Interviewer: The target is the flagellar secretion chaperone FliS from Bacillales: MINSPYQKYQQSSVQTATSSQLVIMLYEGAIRFTKAGIEGIKKRNYEMANNNLKKAQAIIHELIASLNHNYEISKNLVVIYEYMLHLLIQSNVKKDEALANEVLEHLSELREAWKQAAKQSVGQLQTGAGSF

The starting binder is a nanobody, numbered sequentially along its chain: QVQLVESGGGLVQAGGSLRLSCAASGSNVQFFRMGWYRQAPGKQRELVAAINVLGITEYADSVKGRFTLSRDNAKNTVYLQMNSLKPEDTAVYYCNVRKKTDYWGQGTQVTVSS

Predicted complex (target, then binder):
Amino acid sequence: MINSPYQKYQQSSVQTATSSQLVIMLYEGAIRFTKAGIEGIKKRNYEMANNNLKKAQAIIHELIASLNHNYEISKNLVVIYEYMLHLLIQSNVKKDEALANEVLEHLSELREAWKQAAKQSVGQLQTGAGSF
Amino acid sequence: QVQLVESGGGLVQAGGSLRLSCAASGSNVQFFRMGWYRQAPGKQRELVAAINVLGITEYADSVKGRFTLSRDNAKNTVYLQMNSLKPEDTAVYYCNVRKKTDYWGQGTQVTVSS
Repeated sequence: MINSPYQKYQQSSVQTATSSQLVIMLYEGAIRFTKAGIEGIKKRNYEMANNNLKKAQAIIHELIASLNHNYEISKNLVVIYEYMLHLLIQSNVKKDEALANEVLEHLSELREAWKQAAKQSVGQLQTGAGSF
Repeated sequence: QVQLVESGGGLVQAGGSLRLSCAASGSNVQFFRMGWYRQAPGKQRELVAAINVLGITEYADSVKGRFTLSRDNAKNTVYLQMNSLKPEDTAVYYCNVRKKTDYWGQGTQVTVSS
């Protein structure tokens, strides 16, 4: 890590904007796969449910693996990501769409929160504030 | 099914401080946007402060620098620390959590005398 506050500010701001766009795209992918998994459950197409719910889990694993643990926010994200993995696994095992619908609610909240973070990071770049 | 209970309101002189609490029950709210709104007589309910799942806060311009929102996930509670209170802050303050729909508390009265 570069140790100068100025260089950390520049690097953090650039990485935050790019990271927010990539994270939002991952949330959107997880939403799509979770919705397709729910449709599989509704139609009793358990191959469709299994395949799509596992793809959603893979995206959540990727989100966990990409966390920068130097930031306090990563502790909060690990908690909700692991909870969503639990819900996805249980939804698939039990063929219970209500558990997967709860995952959609959390993914939507996370997506909106990252959009807000991206807006604040752009403003903070002009003022020299940090980012994720 | 979320139930929200506000507390900490009351009468305070201008320049004083109050701390509002909102305890949530019925579900864990730590993963959702929570906030405080206020409504003065004859006015529309307006956002005062909100905190999202990432811990990012937003404040109304009229309260920036004076009010601080915090969240205690272990207690399922959000707090609004209100400093340097002005008569214009007089209102009923409502706690809110945004899920599929908005859930509201019953409100707590804050009265700031000059």

Where does it sit?

Designer: Across FliS helices. Binder CDR1 meets target Val79, Ile80, Tyr83, Glu105, His106 and Glu109, while CDR2 covers hydrophobic residues including Ile73, Leu77, Leu110 and Trp114. Every structure and binding effect here is computed, not measured.

Interviewer: Which binds more tightly, the Arg33Ser+Arg98Met candidate or its parent, the best design so far?

Designer: Neither; the predictions look equivalent, so the parent stays. CDR3's Arg98 loses its salt bridge to target Glu109, but CDR1's Ser33 hydrogen-bonds there and binder Lys100 pairs with target Glu105, perhaps compensating.

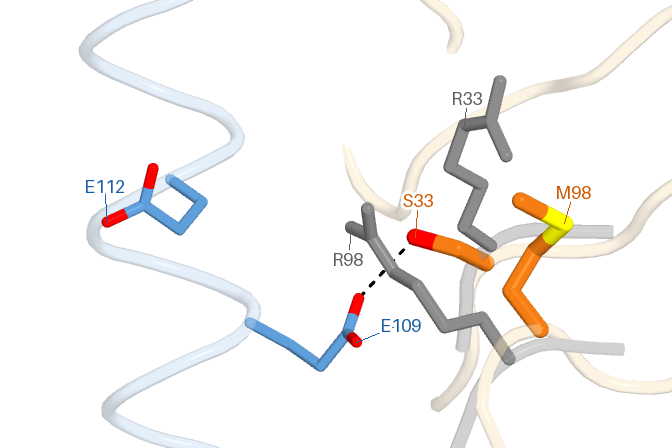
Arg33Ser+Arg98Met near target Glu109 and Glu112, with old side chains gray, new ones orange and target residues blue. Dashes in these pictures mark polar contacts in a single prediction; a bond that most other predictions lack is treated as absent in the text.

Interviewer: Imagine Phe31Tyr+Ile56Trp. How would affinity compare?

Designer: Much lower, by prediction. CDR1's Phe31 lies against target Val79, Ile80, Tyr83 and His106, and CDR2's Ile56 against Ala117. Added bulk may fit poorly, but the candidate has no reliable pose to inspect.

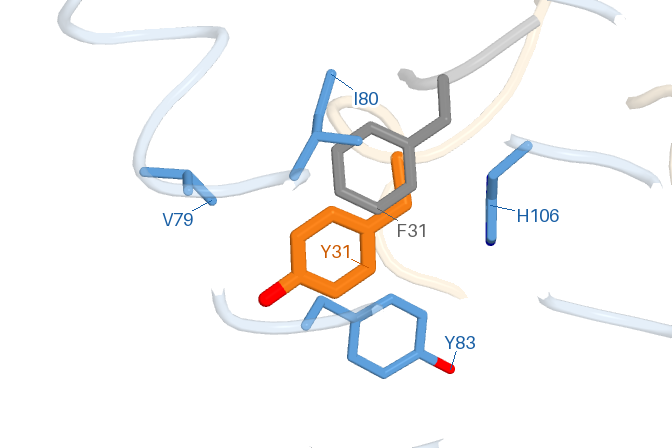
Phe31Tyr with target Val79, Ile80, Tyr83 and His106.

Interviewer: Is Leu54Trp+Ile56Val neutral?

Designer: No, it's predicted to be very detrimental. CDR2's Leu54 nestles among target Ile73, Leu77, Ala113 and Trp114, where tryptophan may be too large. The new pose is too uncertain to tell.

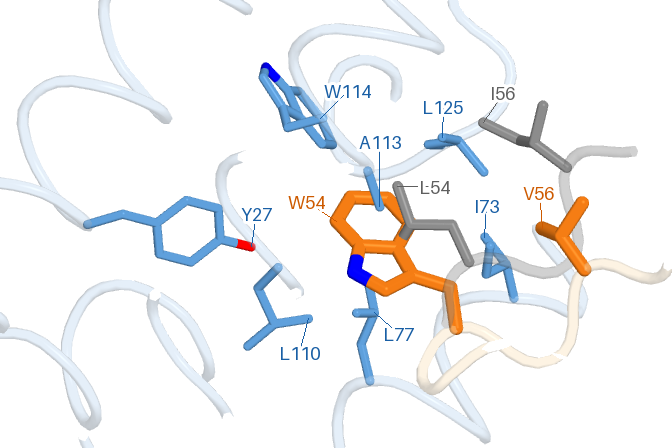
Leu54Trp+Ile56Val with target Ile73, Leu77, Ala113 and Trp114.

Interviewer: Does Phe32Ile+Lys99Ser or the parent bind better?

Designer: The parent, by a wide computed margin. CDR1's Phe32 rests on target Glu105, His106 and Glu109, whereas CDR3's Lys99 only grazes Glu105. I suspect the lost ring, though no dependable pose emerges.

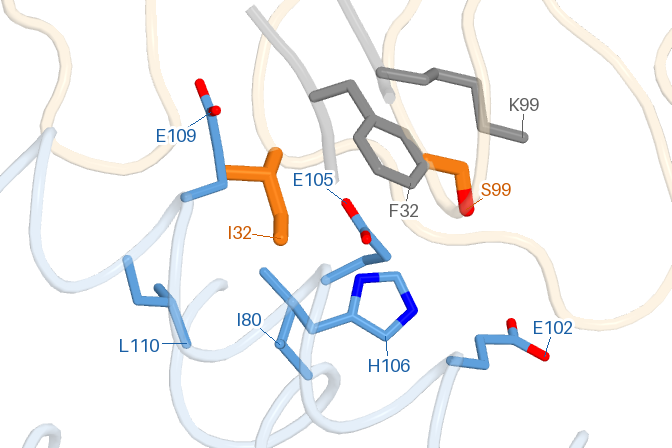
Phe32Ile+Lys99Ser with target Glu105, His106 and Glu109.

Interviewer: What would Asn28Ile+Gln30Arg in CDR1 do to affinity?

Designer: Raise it, the prediction says, so this becomes the parent. Gln30 only brushes target Val79; Arg30 stretches along Asn76, Val79 and Ile80 and hydrogen-bonds to Asn76, as binder framework Asn73 now does too. Position 28 makes no lasting contact either way, so arginine's long stem and polar tip are the likelier cause.

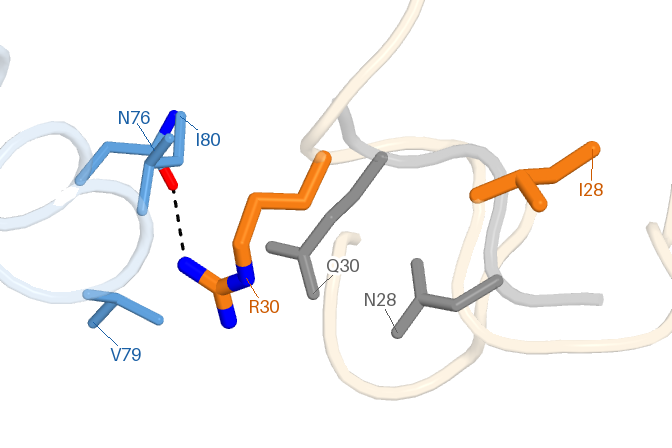
Asn28Ile+Gln30Arg with target Asn76, Val79 and Ile80.

Interviewer: Does Arg33Lys+Ile56Leu leave binding unchanged?

Designer: No, it's predicted to help, and both mutations carry forward into a new parent. Binder position 33 keeps its backbone hydrogen bond to target Glu109, and position 56 still lies on Gln116 and Ala117. These unchanged contacts don't explain the gain.

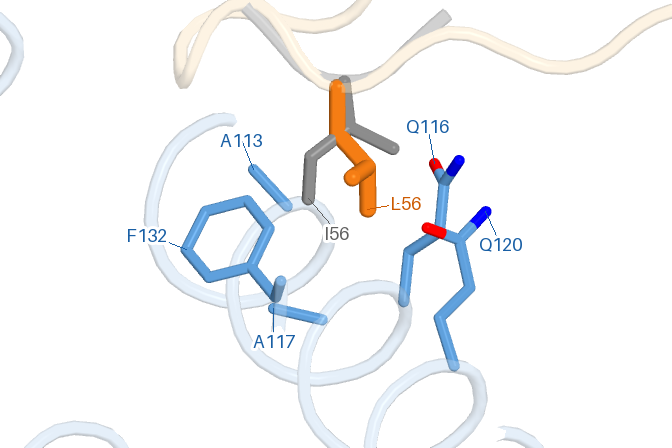
Ile56Leu with target Gln116 and Ala117.

Interviewer: Which is tighter, Val53Gln+Leu56His or the parent?

Designer: The parent is predicted to be far tighter. In CDR2, Gln53 puts a polar group against target Leu110, where valine sat, and His56 trades leucine's packing for a hydrogen bond to Gln120. Binder Phe32 and Lys33 also lose hold of target Glu109. These spots seem to prefer hydrocarbon.

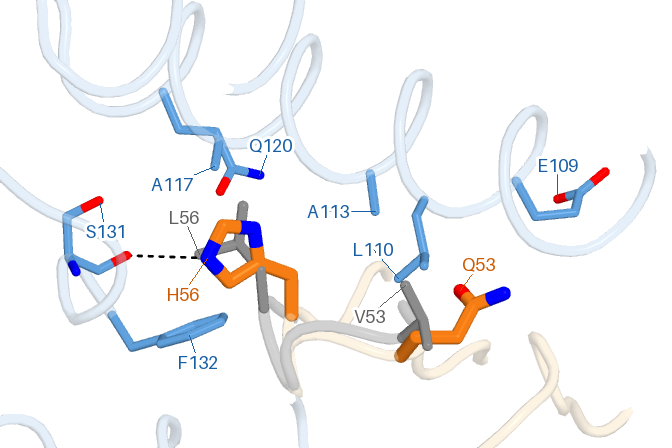
Val53Gln+Leu56His with target Leu110, Ala117 and Gln120.

Interviewer: How would affinity change with Phe32Tyr+Asn52Tyr?

Designer: It's expected to fall. Tyr32 adds a hydrogen bond to target Glu105. CDR2's Tyr52 spreads over Glu112, Ala113 and Gln116 but loses asparagine's hydrogen bond to Gln116. Binder Val53 leaves target Leu110, a loss that may outweigh Lys33's new salt bridge to Glu112.

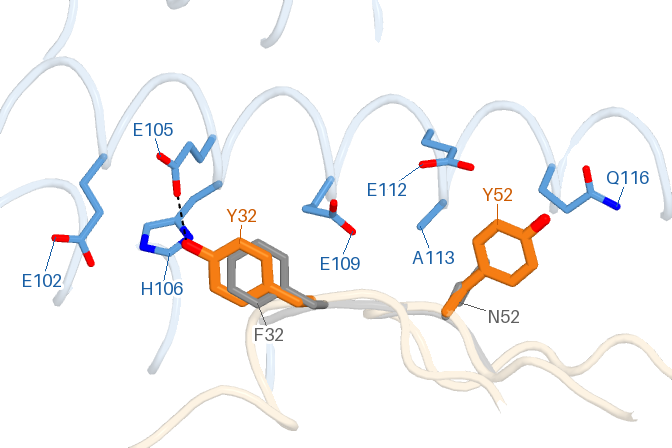
Phe32Tyr+Asn52Tyr with target Glu105, Glu112, Ala113 and Gln116.

Interviewer: Is Phe31Trp+Leu56Ile a neutral change?

Designer: No, predicted binding suffers greatly. Trp31 keeps phenylalanine's partners and adds target Val79, while Ile56 touches the same residues as leucine. The contacts offer no explanation, though this undoes a mutation from the last improving pair.

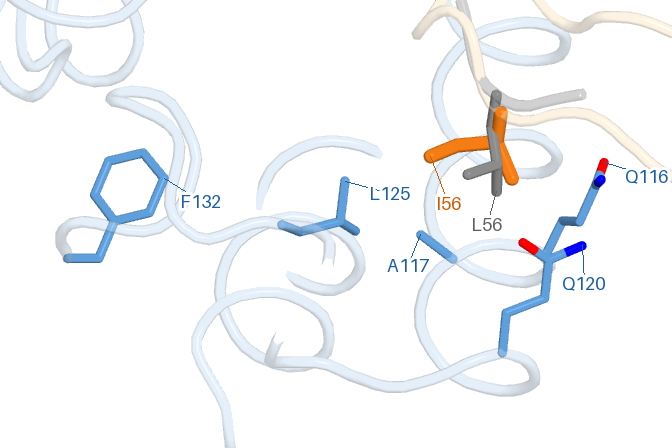
Leu56Ile with target Gln116 and Ala117.

Interviewer: Between Arg30Tyr+Phe31Ile and the parent, which holds tighter?

Designer: The parent, by far, in the prediction. Tyr30 loses arginine's hydrogen bond to target Asn76 and its contact with Val79. Ile31 no longer reaches Tyr83, so a favorable meeting of rings may be lost.

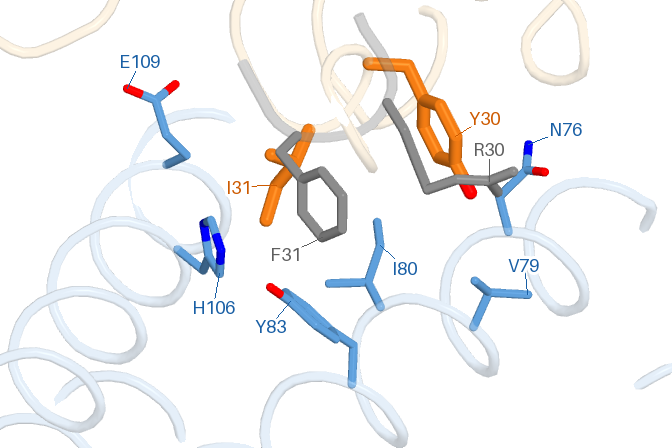
Arg30Tyr+Phe31Ile with target Asn76, Val79, Ile80 and Tyr83.

Interviewer: Suppose the mutations are Val53Lys+Leu56Val.

Designer: Modelled affinity is far lower. Lys53 gains hydrogen bonds to target His106 and a salt bridge to Glu109, while Val56 keeps leucine's partners. But binder Phe32 and Lys33 lose Glu109, so lysine may displace existing contacts while burying a costly charge.

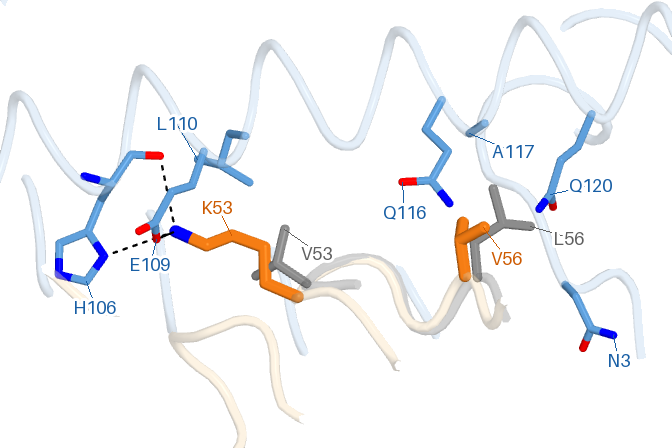
Val53Lys+Leu56Val with target His106, Glu109, Leu110 and Ala117.

Interviewer: Would Phe31Leu+Leu54Met be neutral?

Designer: No, it's computed to do considerable harm. Leu31 retains only target Ile80, giving up Tyr83 and His106, and Met54 misses Leu77. Hydrophobicity alone seems insufficient without the matching shape.

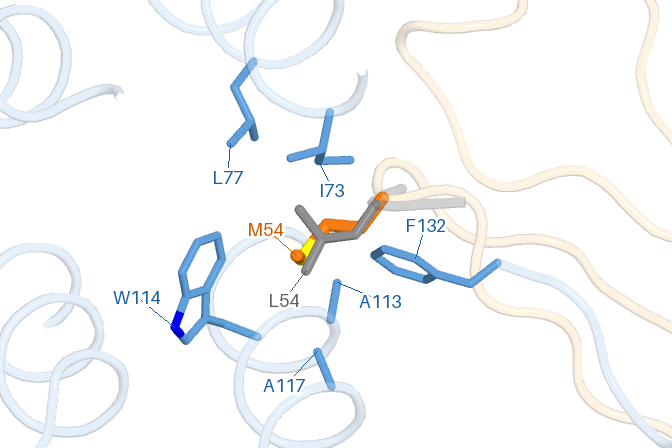
Leu54Met with target Ile73, Leu77, Ala113 and Trp114.

Interviewer: Which binds better, Asn52Asp+Leu56Phe or the parent?

Designer: Predictions strongly favor the parent. Asp52 and Phe56 keep target Ala113 and Ala117 respectively, but both lose Gln116. Aspartate lacks asparagine's hydrogen-bond donor and brings negative charge near an acidic stretch, which could contribute.

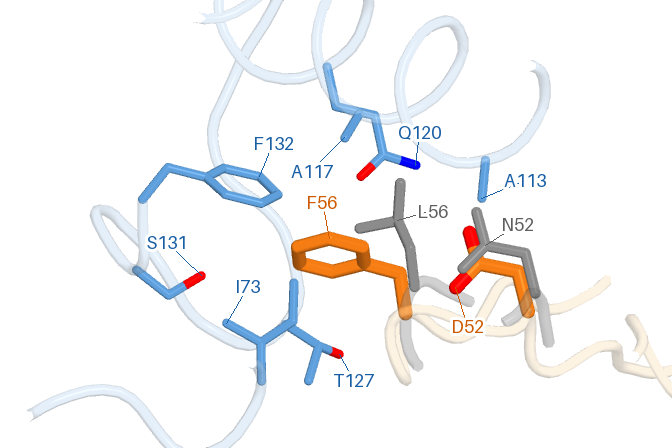
Asn52Asp+Leu56Phe with target Ala113 and Ala117.

Interviewer: Picture Phe31Leu+Leu56Gln. What happens to affinity?

Designer: A steep predicted drop. This time Leu31 keeps phenylalanine's partners, but binder Phe32 slips off target Glu105 and Glu109, and Arg30 off Ile80. Polar Gln56 loses target Gln116. Phe31 may help seat its neighbors.

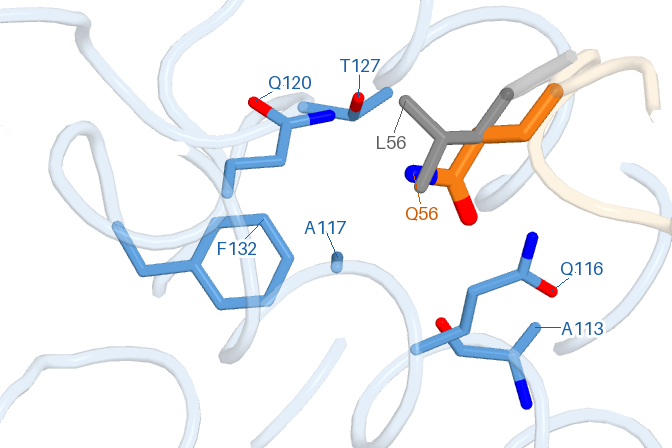
Leu56Gln with target Gln116 and Ala117.

Interviewer: Is binding indifferent to Lys33Ser+Leu54Val?

Designer: No, it's modelled as much weaker. Ser33 loses the backbone hydrogen bond to target Glu109, and the shorter Val54 misses Ile73 and Leu77. Serine appeared earlier in a neutral pair, so I lean toward the underfilled pocket as the cause.

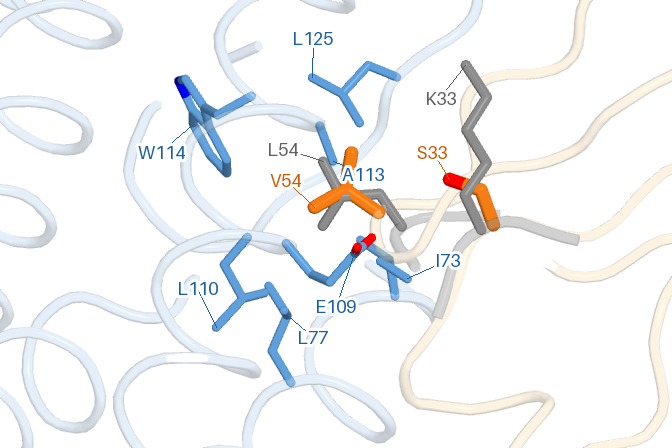
Lys33Ser+Leu54Val with target Ile73, Leu77, Glu109 and Trp114.

Interviewer: Set Phe31Tyr+Lys99Leu against the parent. Which is tighter?

Designer: The parent, by a large predicted margin. The pose shifts: Tyr31 leaves target Tyr83 and His106 for Asn76 and Val79, Leu99 settles on His106, and binder Arg30 loses its hydrogen bond to Asn76. Tyrosine's hydroxyl may not fit phenylalanine's place.

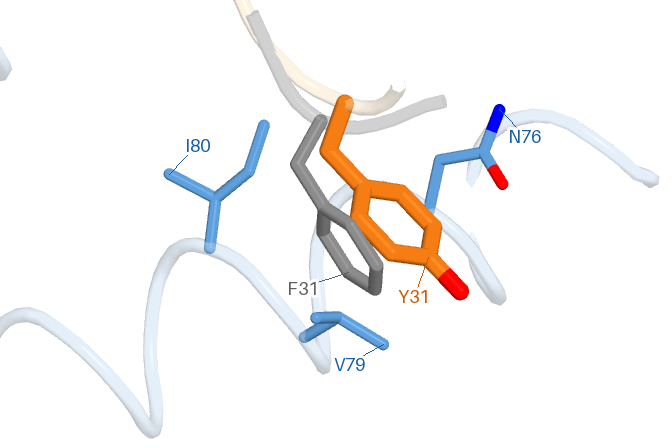
Phe31Tyr with target Asn76, Val79 and Ile80, the old binder laid onto the new pose.

Interviewer: What affinity would Phe31Ser+Phe32Leu have?

Designer: Far below the parent's, as computed. Ser31 hydrogen-bonds to target His106 but loses Tyr83, and Leu32 merely skims Glu109. One polar contact probably cannot replace two broad rings.

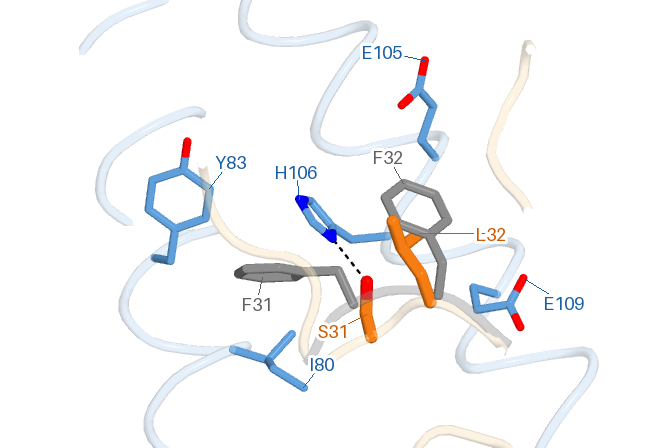
Phe31Ser+Phe32Leu with target Tyr83, His106 and Glu109.

Interviewer: Is Arg30Trp+Phe32His neutral?

Designer: No, it's predicted to be strongly detrimental. Trp30 loses target Ile80 and the hydrogen bond to Asn76. The smaller, more polar His32 hardly reaches Glu105, His106 or Glu109, so both positions appear to loosen.

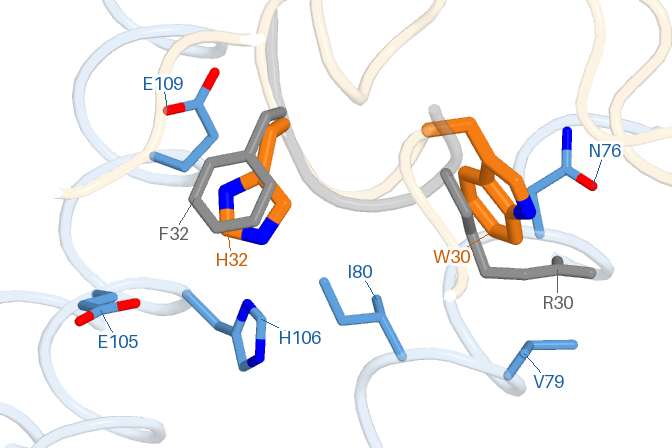
Arg30Trp+Phe32His with target Asn76, Ile80, Glu105, His106 and Glu109.

Interviewer: Which design comes out best?

Designer: The one carrying Asn28Ile+Gln30Arg+Arg33Lys+Ile56Leu, predicted to bind far better than the start, with a confidently modelled interface: QVQLVESGGGLVQAGGSLRLSCAASGSIVRFFKMGWYRQAPGKQRELVAAINVLGLTEYADSVKGRFTLSRDNAKNTVYLQMNSLKPEDTAVYYCNVRKKTDYWGQGTQVTVSS

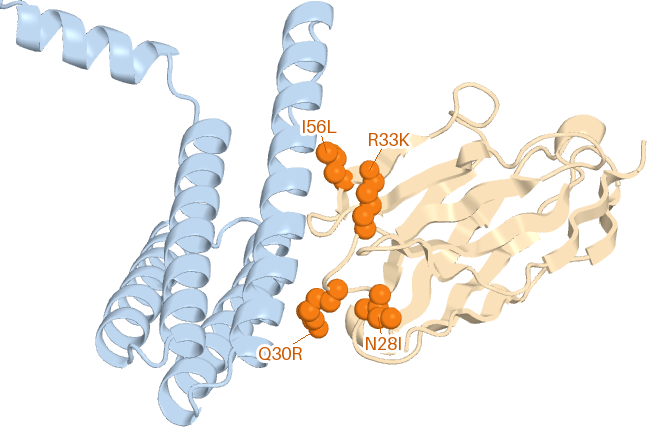
The final complex, target pale blue and binder pale orange, with side chains that differ from the start as orange spheres.

Interviewer: What does this target want from a binder?

Designer: Mutations come in pairs here, so individual preferences are inferences. In CDR1, the predictions favor Arg30 reaching target Asn76, Phe31 against Ile80, Tyr83 and His106, and Phe32 across Glu105, His106 and Glu109, with Lys33's backbone bonding to Glu109.

In CDR2, they favor Asn52's neutral amide beside target Gln116, small hydrophobic Val53 on Leu110, Leu54 filling the pocket of Ile73, Leu77, Ala113 and Trp114, and Leu56 over Gln116 and Ala117.

They argue against replacing either phenylalanine, putting aromatics at 30, reshaping Leu54, making 53 or 56 polar, and adding hydrogen bonds or salt bridges at the expense of existing packing.